Design review: a minibinder against a bacterial DUF5655 domain-containing protein

The starting design is a 64-residue helical minibinder that sits across a strand and the neighbouring helical surface of its target, a bacterial DUF5655 domain-containing protein. All structures and binding effects described here are computed, not measured.

Target sequence: MTGKTAEKLRSLLKTYDERSAARPPAEVRTAPDEAERRRRACGDRLLNVVRPVLQAFLTELKSAGHEGSIEDRTNTADAYPSVGLMFTPRAPGGVALASTIVFRYDPRRGVAVARDIKPSATKGRVVTTSTDRIGTMRVEAVTPEWVETKTLSFIEAVLKVN

Starting design: SEAEKFLKIVSENVIFEDDKEAALWREKFEKYIKTGKLPDSPKYSRELKENFLYLYRKWKKENQ

The two are predicted to dock like this:
């Protein structure tokens, strides 16, 4: 082992030891009070950032003759908080199904976005749907722009199959 | 490198499960800037496929 390599190895090991000594105990990260604060903080973010964006989309969809609703589950005590948009496209002469996008607290990753897209029955086929997670974002990094991006992509995907 | 700047922005917004996930974000970024076409691969998670462009545009605005 060269002296240069040994010096580099010692530096790497020293950095690792300093990082390990500075790392907070694992049990602090899962304390019940901290978990409740994170849940509440996420619920507040969903209510103050996500919901207003979804409402703006709903208003535009309704003015264009479509149906929909906001599903706000930020006040539930026994589930992770979430806010979603249910969208039923206008389908003259056919049966339109509701599609959904949901922004939900994920204790490990922040806010997770999932969608469930259902094509119109007038297209003559029924597609088995599954809820797919299509993105995550740290709670503090959730912005109106990110919510708009995800919601617009969802609307586009619903319209393409109807 | 530009890829390192991009990964810094991604890590500030998304929690990586592991270093393999971060490596896939780097790979997609490097292929995209080289070719101008969004690369696709069975290795890419749905999250990478659906969240990549948002964070790419954020990187571009902050570094352009």
């Amino acid at each position: 082992m060269t002296g240069k390599t040994a010096e580099k190895l010692r530096s790497l090991l020293k950095t690792y030891d300093e990082r390990s000594a500075a790392r907070p105990p694992a049990e602090v990260r899962t304390a019940p009070d901290e978990a409740e604060r994170r849940r509440r903080a996420c619920g507040d973010r969903l209510l103050n950032v996500v919901r207003p964006v979804l409402q703006a989309f709903l208003t535009e969809l309704k003015s264009a003759g479509h149906e929909g609703s906001i599903e706000d589950r930020t006040n539930t005590a026994d589930a992770y908080p979430s806010v979603g948009l249910m969208f039923t496209p206008r389908a003259p002469g056919g049966v339109a199904l509701a599609s959904t996008i949901v922004f939900r607290y994920d204790p490990r990753r922040g806010v997770a976005v999932a969608r469930d897209i259902k094509p119109s029955a007038t297209k003559g086929r029924v597609v088995t749907t599954s809820t797919d997670r299509i993105g995550t974002m740290r709670v503090e990094a959730v912005t109106p722009e990110w919510v708009e991006t995800k919601t617009l992509s969802f609307i586009e995907a619903v319209l393409k199959v109807n | 490198s530009e890829a390192e700047k991009f990964l810094k922005i991604v890590s500030e917004n998304v929690i990586f499960e592991d270093d393999k996930e971060a490596a896939l974000w780097r790979e997609k970024f490097e292929k995209y800037i080289k070719t101008g076409k969004l690369p696709d691969s069975p290795k890419y998670s749905r999250e990478l496929k659906e969240n990549f462009l948002y964070l790419y545009r954020k990187w571009k605005k902050e570094n352009q």

Residues numbered above 100 are the target's, and all others named are the binder's. S11 and N13, ending helix 1, hydrogen-bond to R138, while I15 in the following loop lies against R109 and R138. E21 and E47 form salt bridges with R109. Along helix 3, R46, E47, E50 and N51 cover the strand from I134 to T136, and Y54 rests among M137, E145, W146 and T149, hydrogen-bonding to T143.

Step 1. With N13->M and Y54->W, predicted binding drops sharply from that of the starting design. M13 keeps the contacts of N13. W54 still touches E145 and W146 but loses M137, T149 and the hydrogen bond to T143. This suggests that the larger ring fits poorly, although neither mutation is tested alone.

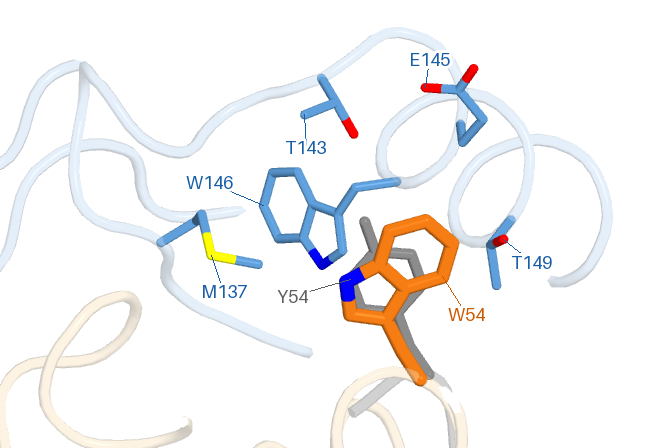
Y54->W near target M137, T143 and W146, with the old side chain gray, the new one orange and target residues blue. Each close-up shows one of several predicted models, with close polar atoms joined by dashes; a bond that most other predictions lack is treated as absent in the text.

Step 2. There is reason to expect that E12->K and V14->I make binding stronger. Position 12 only grazes the target before and after. Where V14 makes glancing contacts, the longer I14 settles against M137. That hydrophobic contact may explain the gain, which comes despite losing the E21 salt bridge to R109. This variant becomes the current lead.

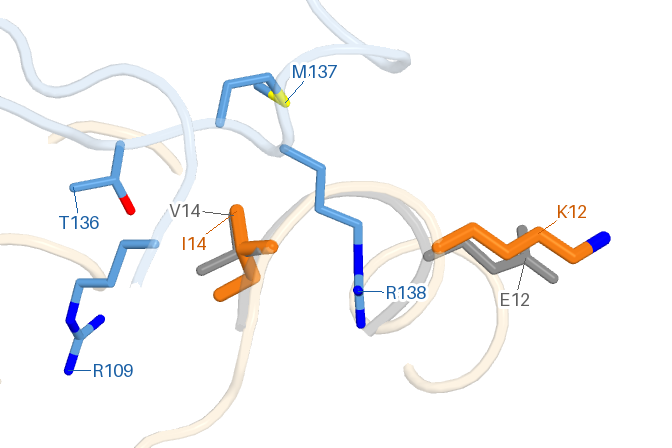
V14->I and E12->K, with target R109, T136, M137 and R138.

Step 3. By the model's reckoning, the I14->V, I15->K and Y54->W variant is a far weaker binder than the current lead. It cannot be placed reliably, so its contacts are unknown. Plausibly, trading the packing of I15 for a positive charge beside R109 and R138 compounds the changes around M137.

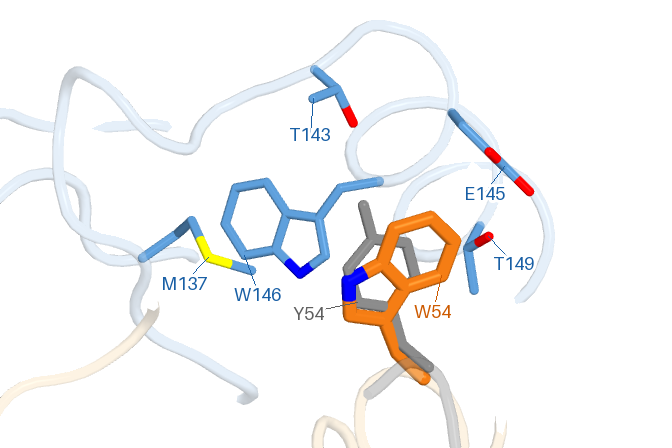
Y54->W among target M137, T143, E145, W146 and T149.

Step 4. The R46->G and E50->F variant is assessed here, and its predicted binding is about on par with the current lead's. G46 gives up a salt bridge to D132. F50, like the glutamate, lies against I134 and bonds to K150 through its backbone. Both original side chains seem dispensable, unless opposing effects cancel. Neither mutation is kept.

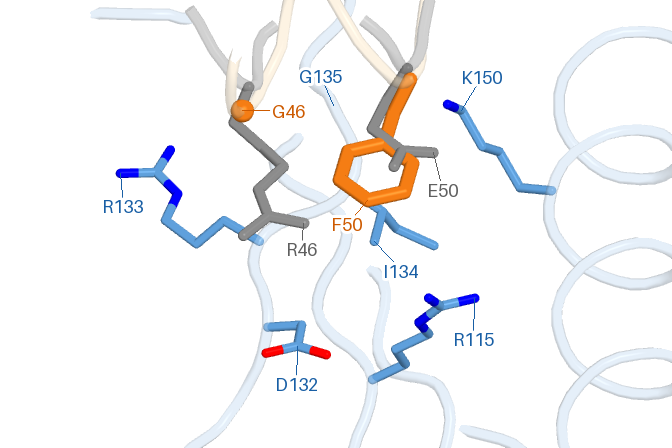
E50->F and R46->G, with target D132, R133, I134 and K150.

Step 5. K28->F and R46->N are predicted to leave the design better able to bind. Position 28 has no lasting target contact in either form. N46 loses the D132 salt bridge and only brushes the strand. Meanwhile, E21 regains R109, and E47 pairs with R133 while releasing the T136 backbone. The benefit may therefore be indirect. Both mutations carry forward.

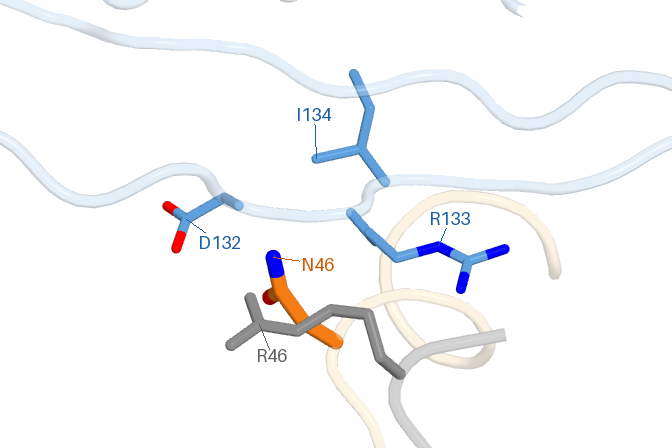
R46->N beside target D132, R133 and I134.

Step 6. With I14->E and E21->D, binding drops steeply, per the model. E14 exchanges packing against M137 for contact with T136 and R138, including hydrogen bonds. The shorter D21 loses the R109 salt bridge, and the I15 backbone loses its bond to R109. The new polar contacts apparently cannot repay these losses.

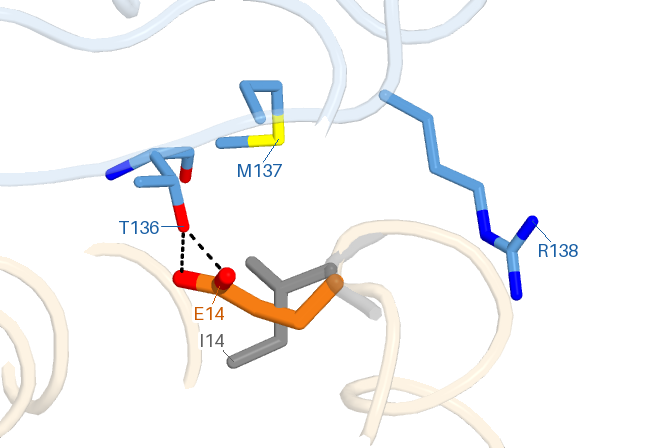
I14->E beside target T136, M137 and R138.

Step 7. E47->Q and E50->F can be expected to make binding neither appreciably stronger nor weaker. Q47 trades the R133 salt bridge for hydrogen bonds to T136, F50 adds contact with R115, and N46 gains a bond to the R133 backbone. A neutral polar residue thus seems workable at 47. The current lead stands.

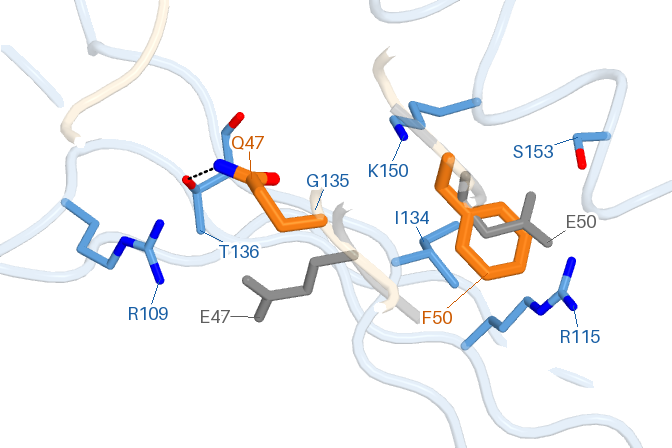
E47->Q and E50->F, with target R115, I134, T136 and K150.

Step 8. The model makes the E17->Q, E50->I and N51->D variant a much weaker binder than the current lead. Position 17 stays peripheral. I50 touches I134 and K150 but lacks the backbone bond to K150. D51 keeps W146 and forms a salt bridge with K150, yet loses G135 and the T136 backbone. Unlike an amide, a carboxylate cannot donate a hydrogen bond, which may loosen the hold on the strand.

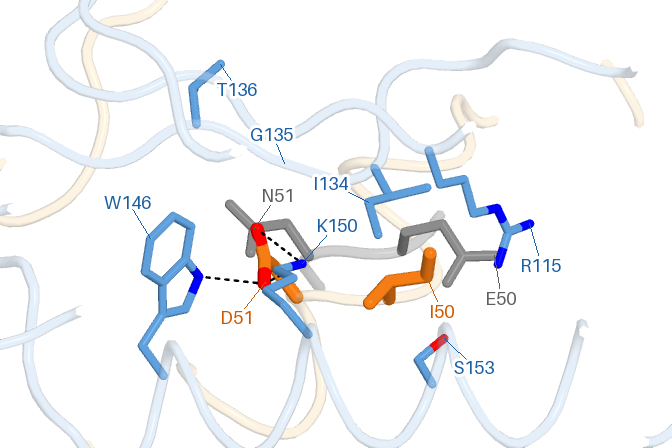
N51->D and E50->I, with target I134, T136, W146 and K150.

Step 9. For the Y54->D and R57->D variant, computed binding is far weaker than the current lead's. No dependable placement emerges. R57 has no stable contact to lose, so suspicion falls on removing the Y54 ring and putting negative charge near E145, though the effects are not separated.

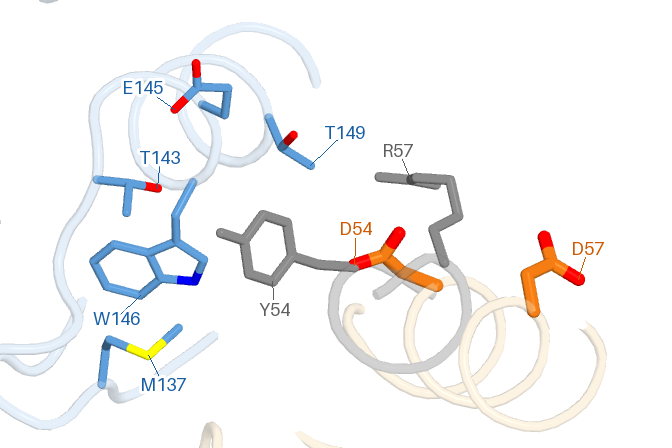
Y54->D and R57->D, with target M137, T143, E145 and W146.

Step 10. E47->I and E50->L are predicted to leave the design much less able to bind. The model finds no convincing arrangement, so new contacts offer no explanation. Isoleucine cannot reproduce the E47 salt bridge to R133, and position 50 tolerates a hydrophobic ring in steps 4 and 7, making lost polarity at 47 the likelier cause.

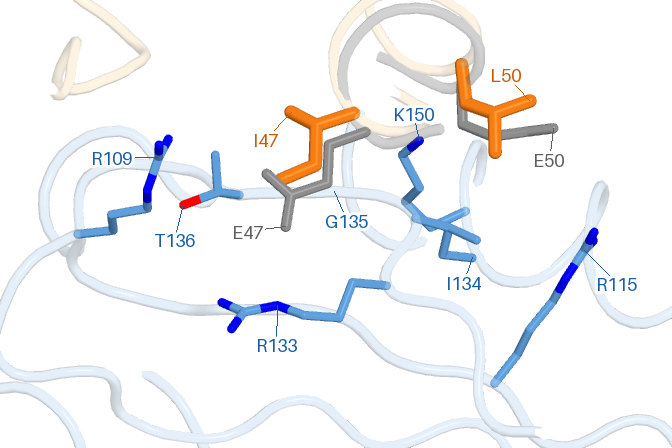
E47->I and E50->L, with target R133, I134, G135 and K150.

Step 11. With N13->L, E47->L and N51->D, modelled binding falls sharply. L13 retains the backbone bond to R138 but leaves M137 and A141. L47 lies along the strand without a salt bridge. D51 pairs with K150 and loses G135, but this time keeps its bond to the T136 backbone, so losing that bond cannot explain both aspartate variants.

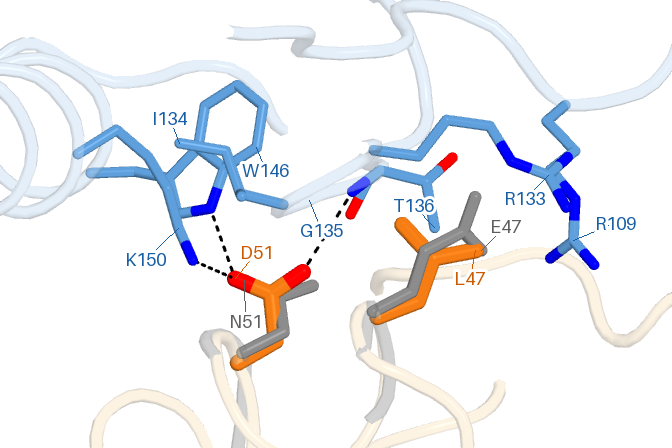
N51->D and E47->L, with target R133, G135, T136, W146 and K150.

Step 12. There is reason to expect that N51->K and Y54->F make binding far weaker. The variant has no trustworthy bound structure. Lysine would replace an amide bonded to T136, W146 and K150 with a positive charge that K150 may repel, while phenylalanine lacks the hydroxyl that reaches T143.

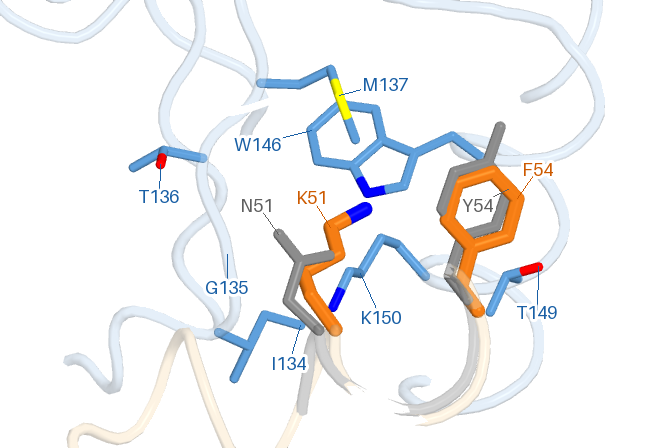
N51->K and Y54->F laid onto the earlier design's pose, with target T136, M137, W146 and K150.

Step 13. By the model's reckoning, the K12->R, Y54->F and R57->W variant binds about as well as the current lead. F54 preserves the ring's packing without the T143 bond, R12 gains a backbone bond to R138, and W57 makes no persistent contact. The ring appears to matter more than the hydroxyl, although R12 could be compensating. None of these is kept.

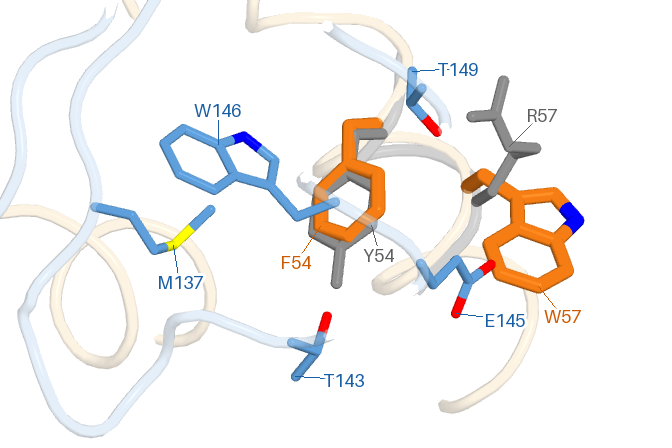
Y54->F and R57->W, with target M137, T143, E145 and W146.

Step 14. The I9->T, L38->K and N51->Q variant is assessed here, and its predicted binding is stronger than the current lead's. Positions 9 and 38 have no sustained target contact. Q51 keeps the bonds to W146 and the T136 backbone, and now leans against K150 instead of hydrogen-bonding to it. Y54 also regains T149. The longer amide plausibly fits better, but the other mutations may contribute. All three carry forward.

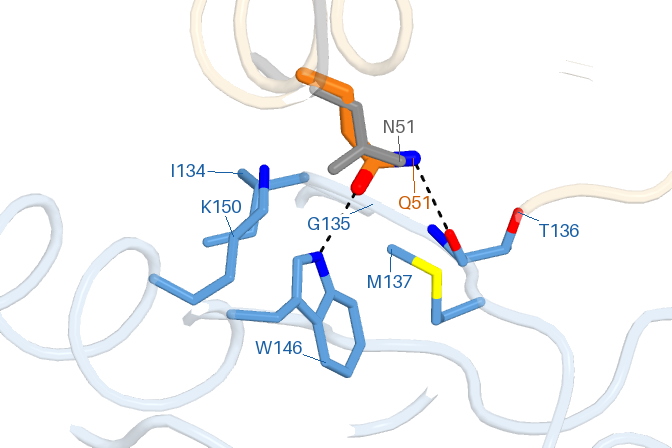
N51->Q among target G135, T136, W146 and K150.

Step 15. I15->P and Y54->F are expected to leave the design far less able to bind. Its position on the target is uncertain. Because F54 is tolerated in step 13, proline is the main suspect: it constrains the loop and could disrupt both the backbone bond to R109 and the packing against R109 and R138.

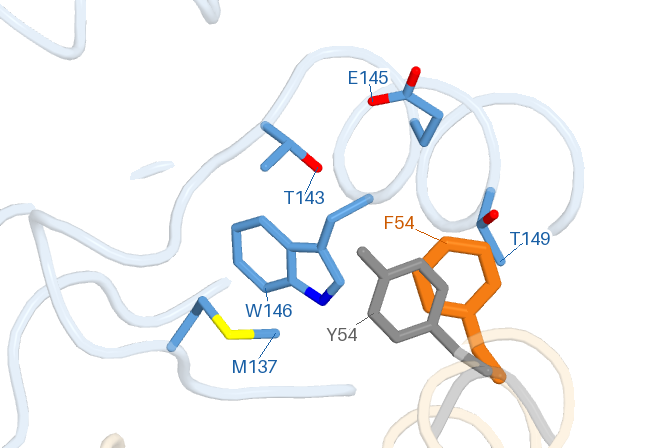
Y54->F laid onto the earlier design's pose, with target M137, T143 and W146.

Step 16. With S11->K, I15->G and Y54->F, binding drops, per the model. K11 keeps the backbone bond to R138, and F54 keeps its packing but loses T143. G15 only skims R109 and R138, and its backbone no longer bonds to R109. This again suggests that I15 helps seat the loop.

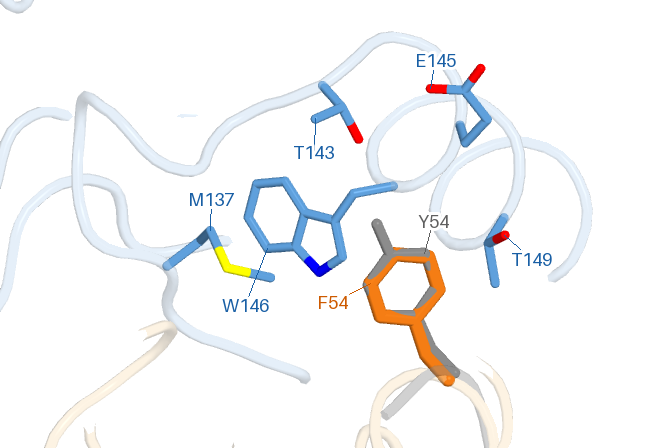
Y54->F among target M137, T143, E145, W146 and T149.

The best design overall comes from step 14 and is predicted to bind far better than the start. It carries I9->T, E12->K, V14->I, K28->F, L38->K, R46->N and N51->Q.

Final design: SEAEKFLKTVSKNIIFEDDKEAALWREFFEKYIKTGKKPDSPKYSNELKEQFLYLYRKWKKENQ

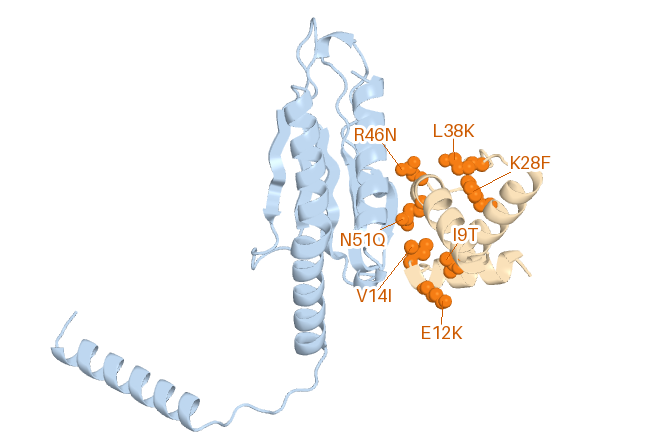
The whole final complex, target pale blue and binder pale orange, with side chains that differ from the start as orange spheres.

The predictions favor a binder that holds the target's strand with both its first loop and helix 3, though each preference is inferred from combined mutations. Around the loop, they favor backbone bonds from S11 and N13 to R138, isoleucine at 14 against M137, isoleucine at 15 against R109 and R138, and a glutamate at 21 long enough to reach R109.

On helix 3, they favor glutamate or glutamine at 47, a neutral amide at 51 linking T136 and W146 (glutamine in the best design), and tyrosine at 54 against M137, E145 and W146, with phenylalanine tolerated in one setting. Positions 46 and 50 look more permissive, and the D132 salt bridge appears unnecessary.

The predictions disfavor variants with glutamate at 14; lysine, proline or glycine at 15; aliphatic residues at 47; either charge at 51; and tryptophan or aspartate at 54. They give little reason to add a salt bridge or hydrogen bond at the expense of close packing on G135 or M137.